Designing a nanobody against a DUF6673 domain-containing protein

A glutamate projects from one of the helices of this target, a DUF6673 domain-containing protein from Eubacteriales Family XIII (Incertae Sedis), close to a patch of aromatic and aliphatic side chains. The starting nanobody met it with arginines from its CDR1 and CDR3 loops. All structures and binding outcomes described here were predicted by computer, and none was measured.

Target sequence: MKNITIGKETFPFDAADLAARKKYCDALDQYIEAAKPIDAKYEASDKKQRDLLEQFEGICREAYAFIDKMFGEGAAIRALGENYNIDACIGAFETLNVAINEHDNNLIEKLPKKVK

Starting nanobody: QVQLQESGGGLVQAGGSLRLSCAASGRTSRIFIVGWFRKAPGKEREFVAAINLLNGTTYYADSVKGRFAFSRDNAKNTVYLQMNSLKPEDTAVYYCVATRLLFTSVKDPDLYDYWGQGTQVTVSS

Predicted complex (target, then binder):
Amino acid sequence: MKNITIGKETFPFDAADLAARKKYCDALDQYIEAAKPIDAKYEASDKKQRDLLEQFEGICREAYAFIDKMFGEGAAIRALGENYNIDACIGAFETLNVAINEHDNNLIEKLPKKVK
Amino acid sequence: QVQLQESGGGLVQAGGSLRLSCAASGRTSRIFIVGWFRKAPGKEREFVAAINLLNGTTYYADSVKGRFAFSRDNAKNTVYLQMNSLKPEDTAVYYCVATRLLFTSVKDPDLYDYWGQGTQVTVSS
């Protein structure tokens, strides 16, 4: 069984499964669209510490939504807890990206190198 | 922990082209966004372009849109910036930048963890 560990939780994840890859792409697209207004609000602000805090809080909320979309409702709280930590939220994206890149690099190494 | 090495700068006549390269080394699997900023004498650092490595989305400053284009070679951990139709106003030191932060605020220089040493681009009239 192929798995991925996010925070304190381990989830099934197979980077070779196309349904899983589509879910990842869709969840990532939704995160990026949700992050745009959050980031735009910060860009338009005086960029004080409180403004940055609001941006981080919004980004963590959307990262939790991303994790839940990937692994089911409640997954983010089980994995990362109820209190937001920006580094942990970013780490979830990092962990998935590493798993996908390792799979894809490994796959390219095994394919015929020259296709007519 | 991540080092960025730019190359490909130089002197070119207006209307000409250059291709900048940014090679990353170290713990590069954790880089989500790579970009370019430029600094001309007497001016503030200016955002030029960025690429989100997770989904391939590219961002360009209005002043370079349509003239500059990203490409990448994942096997070499290298991104390229093709700069066409160069103008004297493009003259600057160009810095490759990278971050582990996945924000959409790509134009804010404070969000970039890693900066290269810079490569000079000079566009003569």
């Amino acid at each position: 069984m192929k798995n991925i560990t996010i925070g304190k939780e381990t989830f099934p994840f197979d980077a070779a499964d196309l349904a899983a890859r589509k879910k990842y792409c869709d969840a990532l697209d939704q995160y990026i669209e949700a992050a745009k207004p959050i980031d735009a609000k910060y860009e338009a602000s005086d960029k004080k510490q409180r403004d940055l805090l609001e941006q981080f809080e919004g980004i963590c909320r959307e990262a939790y939504a991303f994790i839940d979309k990937m692994f089911g409702e409640g997954a983010a709280i089980r994995a990362l807890g109820e209190n937001y930590n920006i580094d942990a939220c970013i780490g979830a994206f990092e962990t998935l990206n590493v798993a996908i890149n390792e799979h894809d690099n490994n796959l390219i190494e095994k394919l015929p190198k020259k296709v007519k | 922990q991540v080092q960025l090495q730019e190359s490909g700068g130089g002197l070119v006549q207006a209307g000409g082209s250059l291709r900048l390269s940014c090679a990353a080394s170290g713990r590069t699997s954790r880089i989500f966004i790579v970009g370019w900023f430029r600094k001309a004498p007497g001016k503030e650092r200016e955002f030029v372009a960025a690429i989100n490595l997770l989904n391939g989305t590219t961002y360009y400053a209005d002043s370079v849109k349509g003239r500059f284009a990203f490409s990448r070679d994942n096997a070499k951990n290298t991104v390229y910036l093709q700069m066409n139709s160069l103008k004297p106003e493009d003259t600057a030191v160009y810095y490759c930048v990278a971050t582990r932060l996945l924000f959409t605020s790509v134009k804010d220089p404070d969000l970039y963890d890693y900066w290269g040493q810079g490569t000079q681009v000079t566009v003569s009239s």

Residues are numbered sequentially along each chain, without an antibody numbering scheme. Each candidate was made from, and compared with, the best design so far, called the template.

1. The substitutions F32R, L102V and D108H were made together. Phe32 in CDR1 lay against target Phe93, Glu94 and Asn97. In CDR3, Leu102 packed against target Tyr31 and Phe93, with a backbone hydrogen bond to Tyr31, while Asp108 grazed target Glu43. The candidate scored far below the template and could not be placed with confidence. Adding charge and shortening a side chain beside the same aromatic patch may have spoiled the packing.

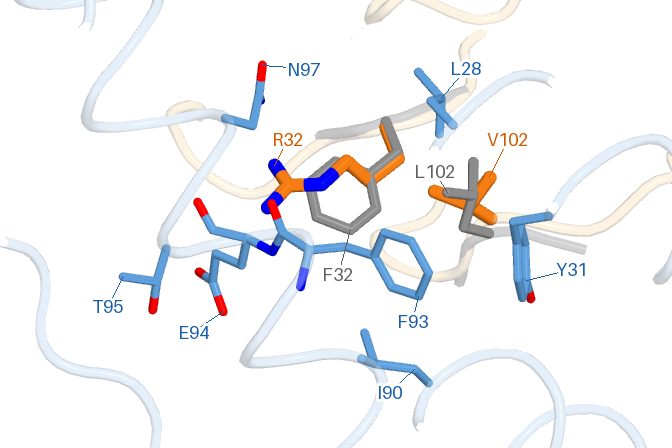
L102V and F32R overlaid on the earlier pose near target Tyr31, Phe93 and Glu94, with old side chains gray, new ones orange and target residues blue. The close-ups each come from a single predicted structure, whose polar contacts are dashed; only those that persist from model to model count as bonds in the text.

2. L54Y changed a CDR2 leucine resting on target Leu28 and Asn97. With it came T104N and S105K in CDR3, where Thr104 touched target Lys36 and hydrogen-bonded to Asp39, and Ser105 touched target Glu43. The set was predicted to be severely damaging. No reliable binding geometry emerged, so crowding by the larger side chains was only a possible explanation.

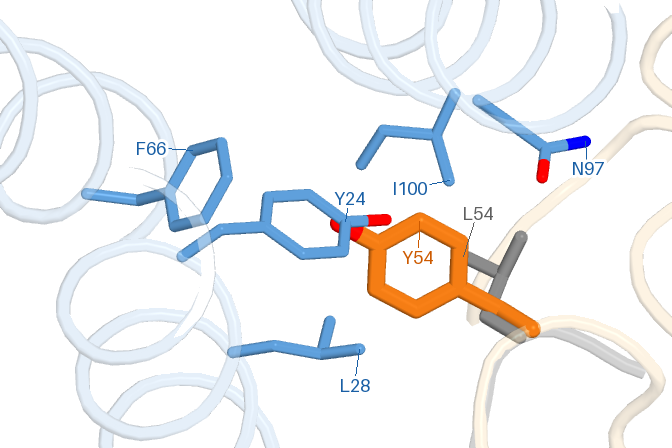
L54Y overlaid on the earlier pose, near target Tyr24, Leu28 and Asn97.

3. R30N replaced the CDR1 arginine that formed a salt bridge with target Glu94, and V34M altered a residue with no persistent target contact. The pair was predicted to stabilize the complex and became the template. Asn30 lay against target Glu94, Arg27 took over the salt bridge, and Ser29 also came into contact, while Met34 stayed off the interface. CDR1 may have settled better around the glutamate, though neither substitution was tested alone.

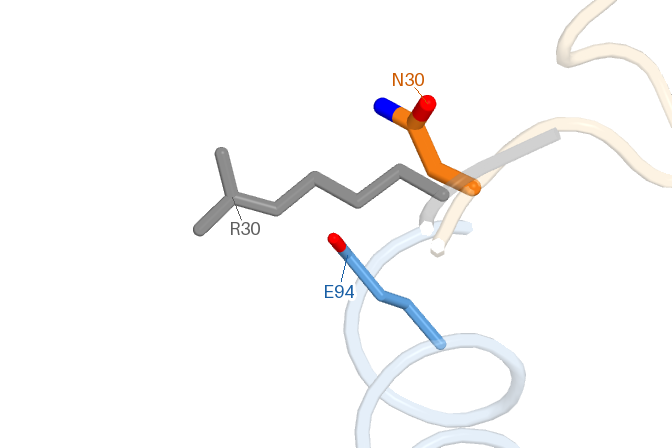
R30N beside target Glu94.

4. R27K, S29I and F32L all fell in CDR1. Arg27 paired with target Glu94, Ser29 hydrogen-bonded to target Glu94 and Asn97, and Phe32 covered target Ile90, Phe93 and Glu94. This candidate was expected to be a much weaker binder, and its position on the target was uncertain. Lysine kept the charge, but the guanidinium, hydroxyl and ring were all gone, and any of them might have mattered.

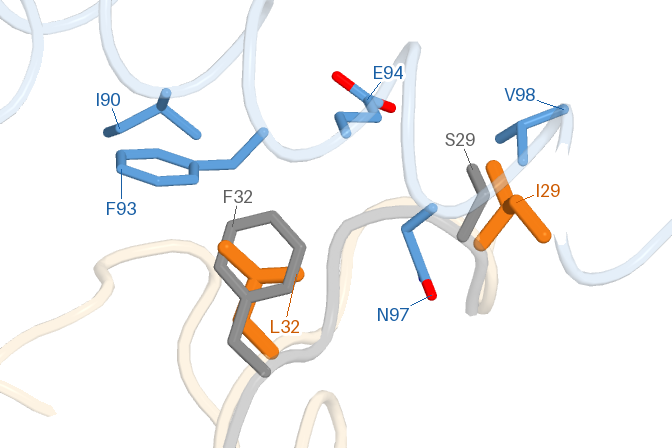
F32L and S29I near target Ile90, Phe93, Glu94 and Asn97.

5. R27M removed the charge that paired with target Glu94, while D108E lengthened an acidic side chain already near target Glu43. The result scored below the template. Met27 made no lasting contact, and Glu108 reached target Tyr42 and Lys47 but remained close to Glu43. The candidate had apparently given up an attraction without relieving a repulsion.

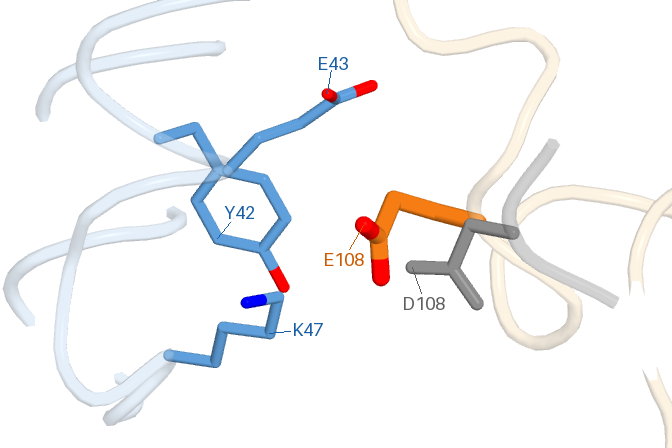
D108E among target Tyr42, Glu43 and Lys47.

6. F103W and T104H changed neighbors in CDR3. Phe103 packed against target Gln55, Phe56 and Ile59, and Thr104 touched target Lys36 and bonded to Asp39 through both backbone and side chain. Together the substitutions were predicted to destabilize the complex. Trp103 kept the same partners, but His104 merely rested on target Ala35 and Asp39, and Phe32 left target Ile90. The lost hydrogen bonds were a plausible cause.

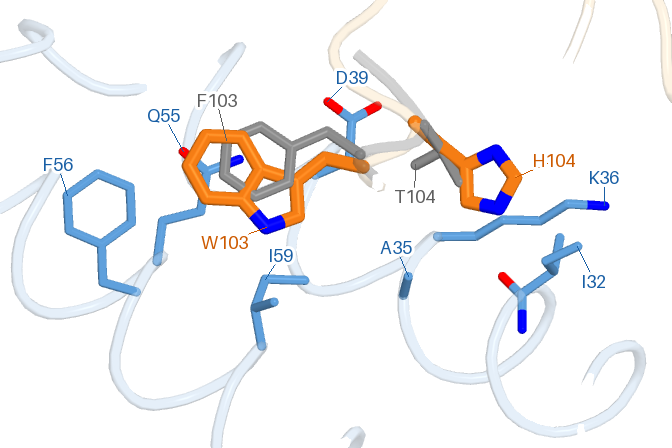
F103W and T104H with target Ala35, Asp39, Gln55, Phe56 and Ile59.

7. N52M, D108N and P109R were combined. Asn52 in CDR2 only brushed target Ile32, Asp108 faced the like charge of target Glu43, and Pro109 had no regular partner. The combination was predicted to be advantageous and was adopted as the template. Met52 packed against target Ile32, Asn108 hydrogen-bonded to target Glu43, and Phe103 gained contact with target Asp39; Arg109 made no stable contact. Turning a repelled carboxylate into a hydrogen-bond donor probably helped, although its share could not be separated.

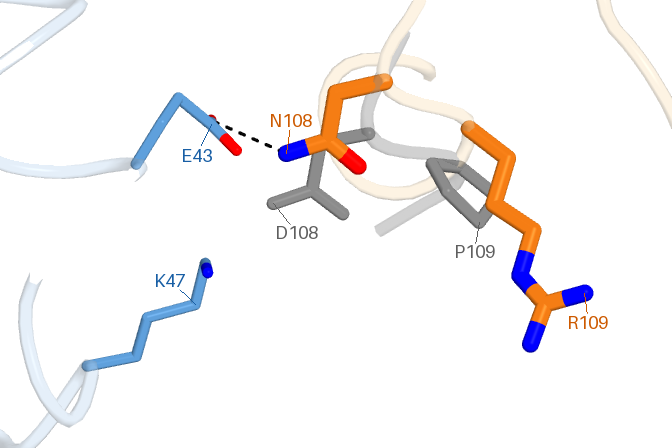
D108N and P109R near target Glu43 and Lys47.

8. N30G, F32M and L102I altered the asparagine touching target Glu94, the ring over target Ile90, Phe93 and Glu94, and the leucine against target Tyr31 and Phe93. The model placed this candidate far below the template. Ile102 preserved the leucine's contacts, but Gly30 scarcely reached target Glu94 and Met32 lost target Ile90. The Arg27 salt bridge disappeared, as did the contacts of Phe103 with target Asp39 and Gln55. A looser CDR1 may have unsettled the wider interface.

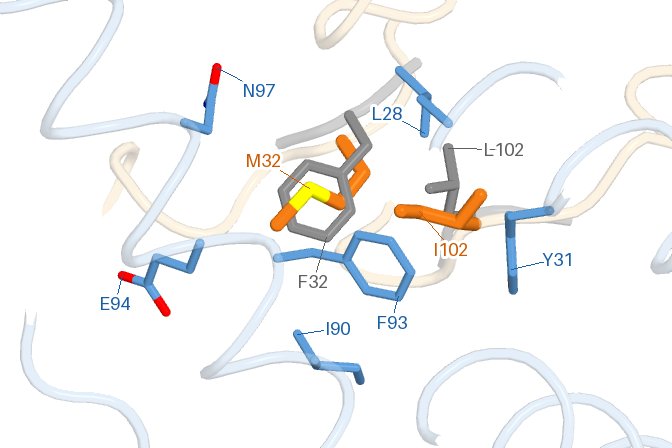
L102I and F32M near target Tyr31, Ile90, Phe93 and Glu94.

9. S29N and F32W enlarged the serine bonded to target Glu94 and Asn97 and the ring lying on target Ile90, Phe93 and Glu94. A large destabilization was predicted, and the model found no dependable arrangement of the complex. Both residues kept their general chemical character, which suggested that size or shape mattered at one or both positions.

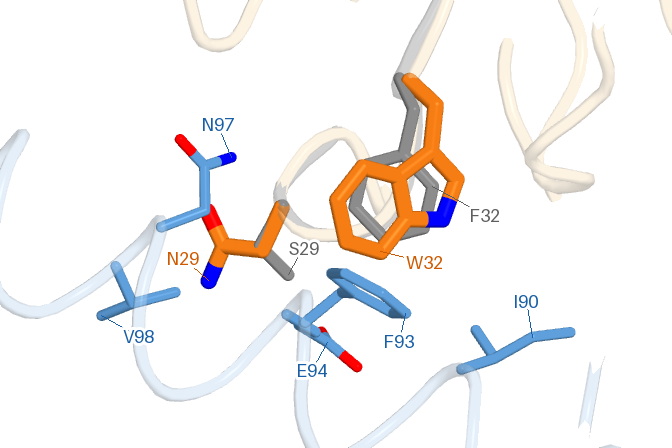
F32W and S29N overlaid on the earlier pose, near target Ile90, Phe93, Glu94 and Asn97.

10. F103D and S105H replaced the phenylalanine contacting target Asp39, Gln55, Phe56 and Ile59 and the serine beside target Glu43. The expected result was a far weaker binder, with no trustworthy pose from which to read contacts. A carboxylate would probably be unwelcome between a hydrophobic patch and target Asp39, though the histidine may also have contributed.

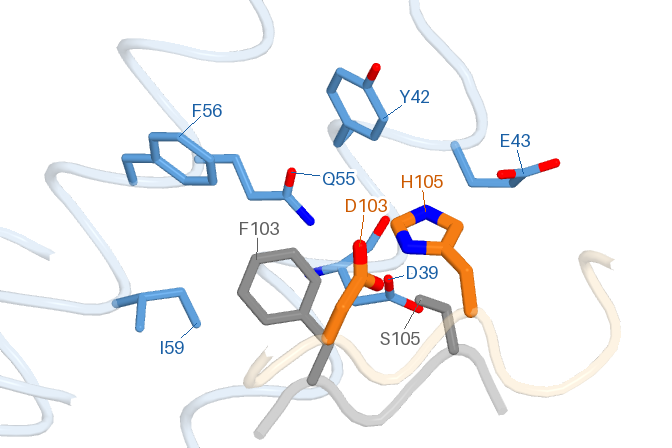
F103D and S105H near target Asp39, Glu43, Phe56 and Ile59.

11. R27H and S105Y placed rings at the salt bridge to target Glu94 and at the small residue touching target Glu43. The pair was predicted to be highly damaging. His27 kept only a hydrogen bond to target Glu94, and Phe32 lost its packing on target Ile90 and Glu94. Tyr105 added packing and a backbone hydrogen bond with target Asp39, but these apparently could not offset the losses in CDR1.

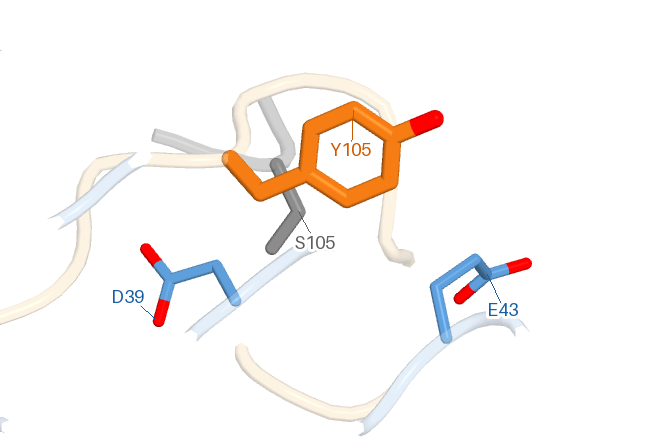
S105Y beside target Asp39 and Glu43.

12. M52N restored the original residue where methionine had packed on target Ile32, and F103M replaced the ring contacting target Asp39, Gln55, Phe56 and Ile59. The candidate scored above the template and succeeded it. Asn52 and Met103 only skimmed target Ile32 and Asp39, respectively, but Leu101 now packed against target Phe56 and Ile86, and Arg100 against target Ile90. Removing the ring may have let CDR3 reseat itself. The packing of Met52 was evidently dispensable in this setting.

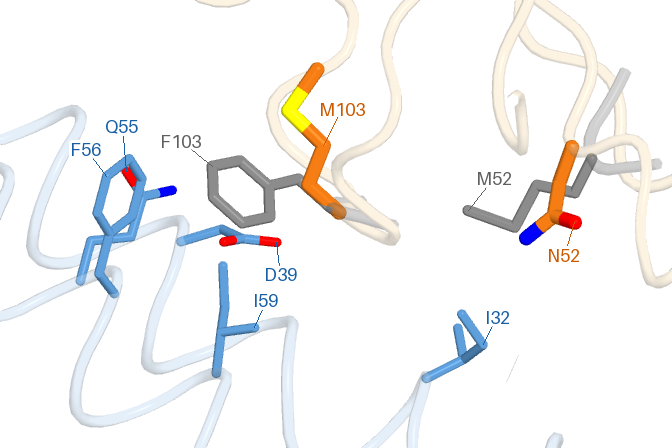
F103M and M52N with target Ile32, Asp39, Gln55, Phe56 and Ile59.

13. F32Y added a hydroxyl to the ring on target Ile90, Phe93 and Glu94, and M103S shortened a residue in slight contact with target Asp39. These changes were predicted to destabilize the complex greatly. Tyr32 kept its packing and hydrogen-bonded to the target backbone at Ile90 and Glu94, and Ser103 bonded to target Asp39, but Leu101 lost target Ile86. The new bonds may not have repaid the cost of stripping water from polar groups.

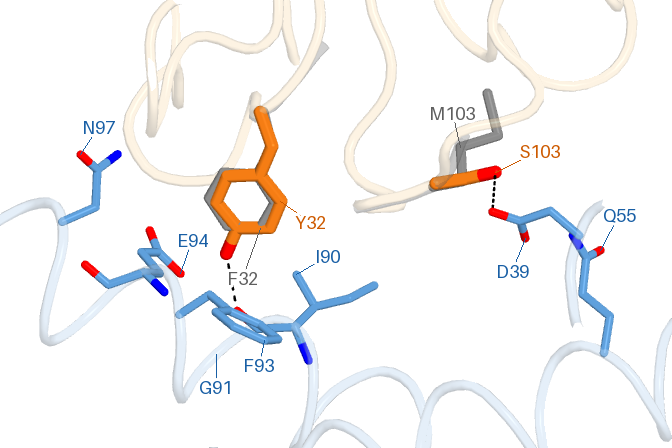
F32Y and M103S near target Asp39, Ile90, Phe93 and Glu94.

14. S29A removed the hydroxyl bonded to target Glu94, and L101V shortened the leucine on target Phe56 and Ile86. This design was expected to bind much more weakly than the template. Ala29 still touched target Glu94 and made a backbone bond to Asn97, while Val101 hardly reached target Phe56. Ser105 exchanged its hydrogen bond to target Glu43 for a backbone bond to Asp39. Either the missing hydroxyl or the reduced hydrophobic reach could have been responsible.

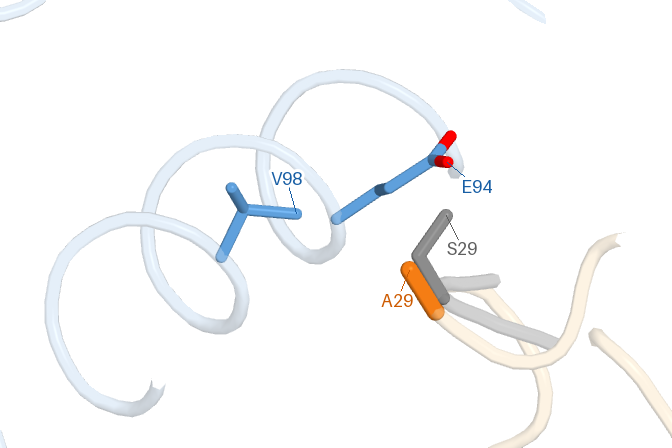
S29A near target Glu94 and Val98.

15. S29G, N30R and M103L changed the serine bonded to target Glu94, the asparagine resting on it, and the methionine at the edge of target Asp39. The candidate scored far below the template. Arg30 regained its salt bridge, Gly29 made only a backbone bond to target Asn97, and Leu103 stayed peripheral. Leu101 picked up target Ile90, but Phe32 lost it, and Leu102 lost target Ile32. The restored charge pair seemingly could not replace the serine's bond and the surrounding packing.

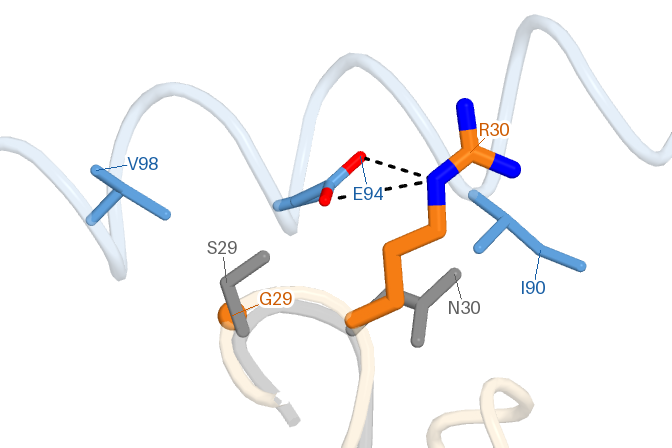
S29G and N30R near target Ile90, Glu94 and Val98.

Candidate 12 was the best design overall. It carried R30N, V34M, F103M, D108N and P109R, had a confidently modelled interface, and was predicted to be a far stronger binder than the starting nanobody.

Final nanobody: QVQLQESGGGLVQAGGSLRLSCAASGRTSNIFIMGWFRKAPGKEREFVAAINLLNGTTYYADSVKGRFAFSRDNAKNTVYLQMNSLKPEDTAVYYCVATRLLMTSVKNRDLYDYWGQGTQVTVSS

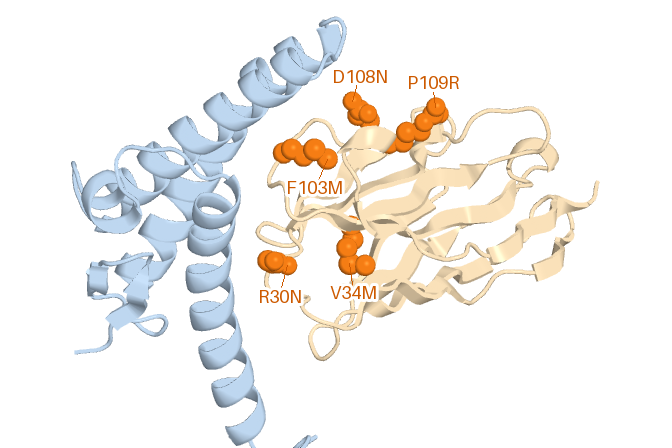
The final complex, with the target pale blue, the nanobody pale orange and side chains that differ from the start shown as orange spheres.

The predictions favored a CDR1 fitted around target Glu94, with arginine at 27 for the salt bridge, serine at 29 for a hydrogen bond, asparagine at 30, and phenylalanine at 32 over target Ile90 and Phe93. Every candidate that replaced Arg27, Ser29 or Phe32 scored lower, though always with other substitutions present. Leucines covered the hydrophobic surface: Leu54 on target Leu28, Leu101 on target Phe56 and Ile86, and Leu102 on target Tyr31, Ile32 and Phe93. Arg100 paired with target Asp87, and Leu111 rested on target Tyr42.

Along target Asp39 and Glu43, the model preferred small, neutral hydrogen-bonding residues, namely Thr104, Ser105 and Asn108. At 103 it favored methionine, for reasons its slight contact did not explain. The changes to avoid, on these predictions, were acidic residues facing the target's carboxylates, bulky ones at 104 and 105, shortened leucines, and extra polar bonds gained at the expense of hydrophobic packing.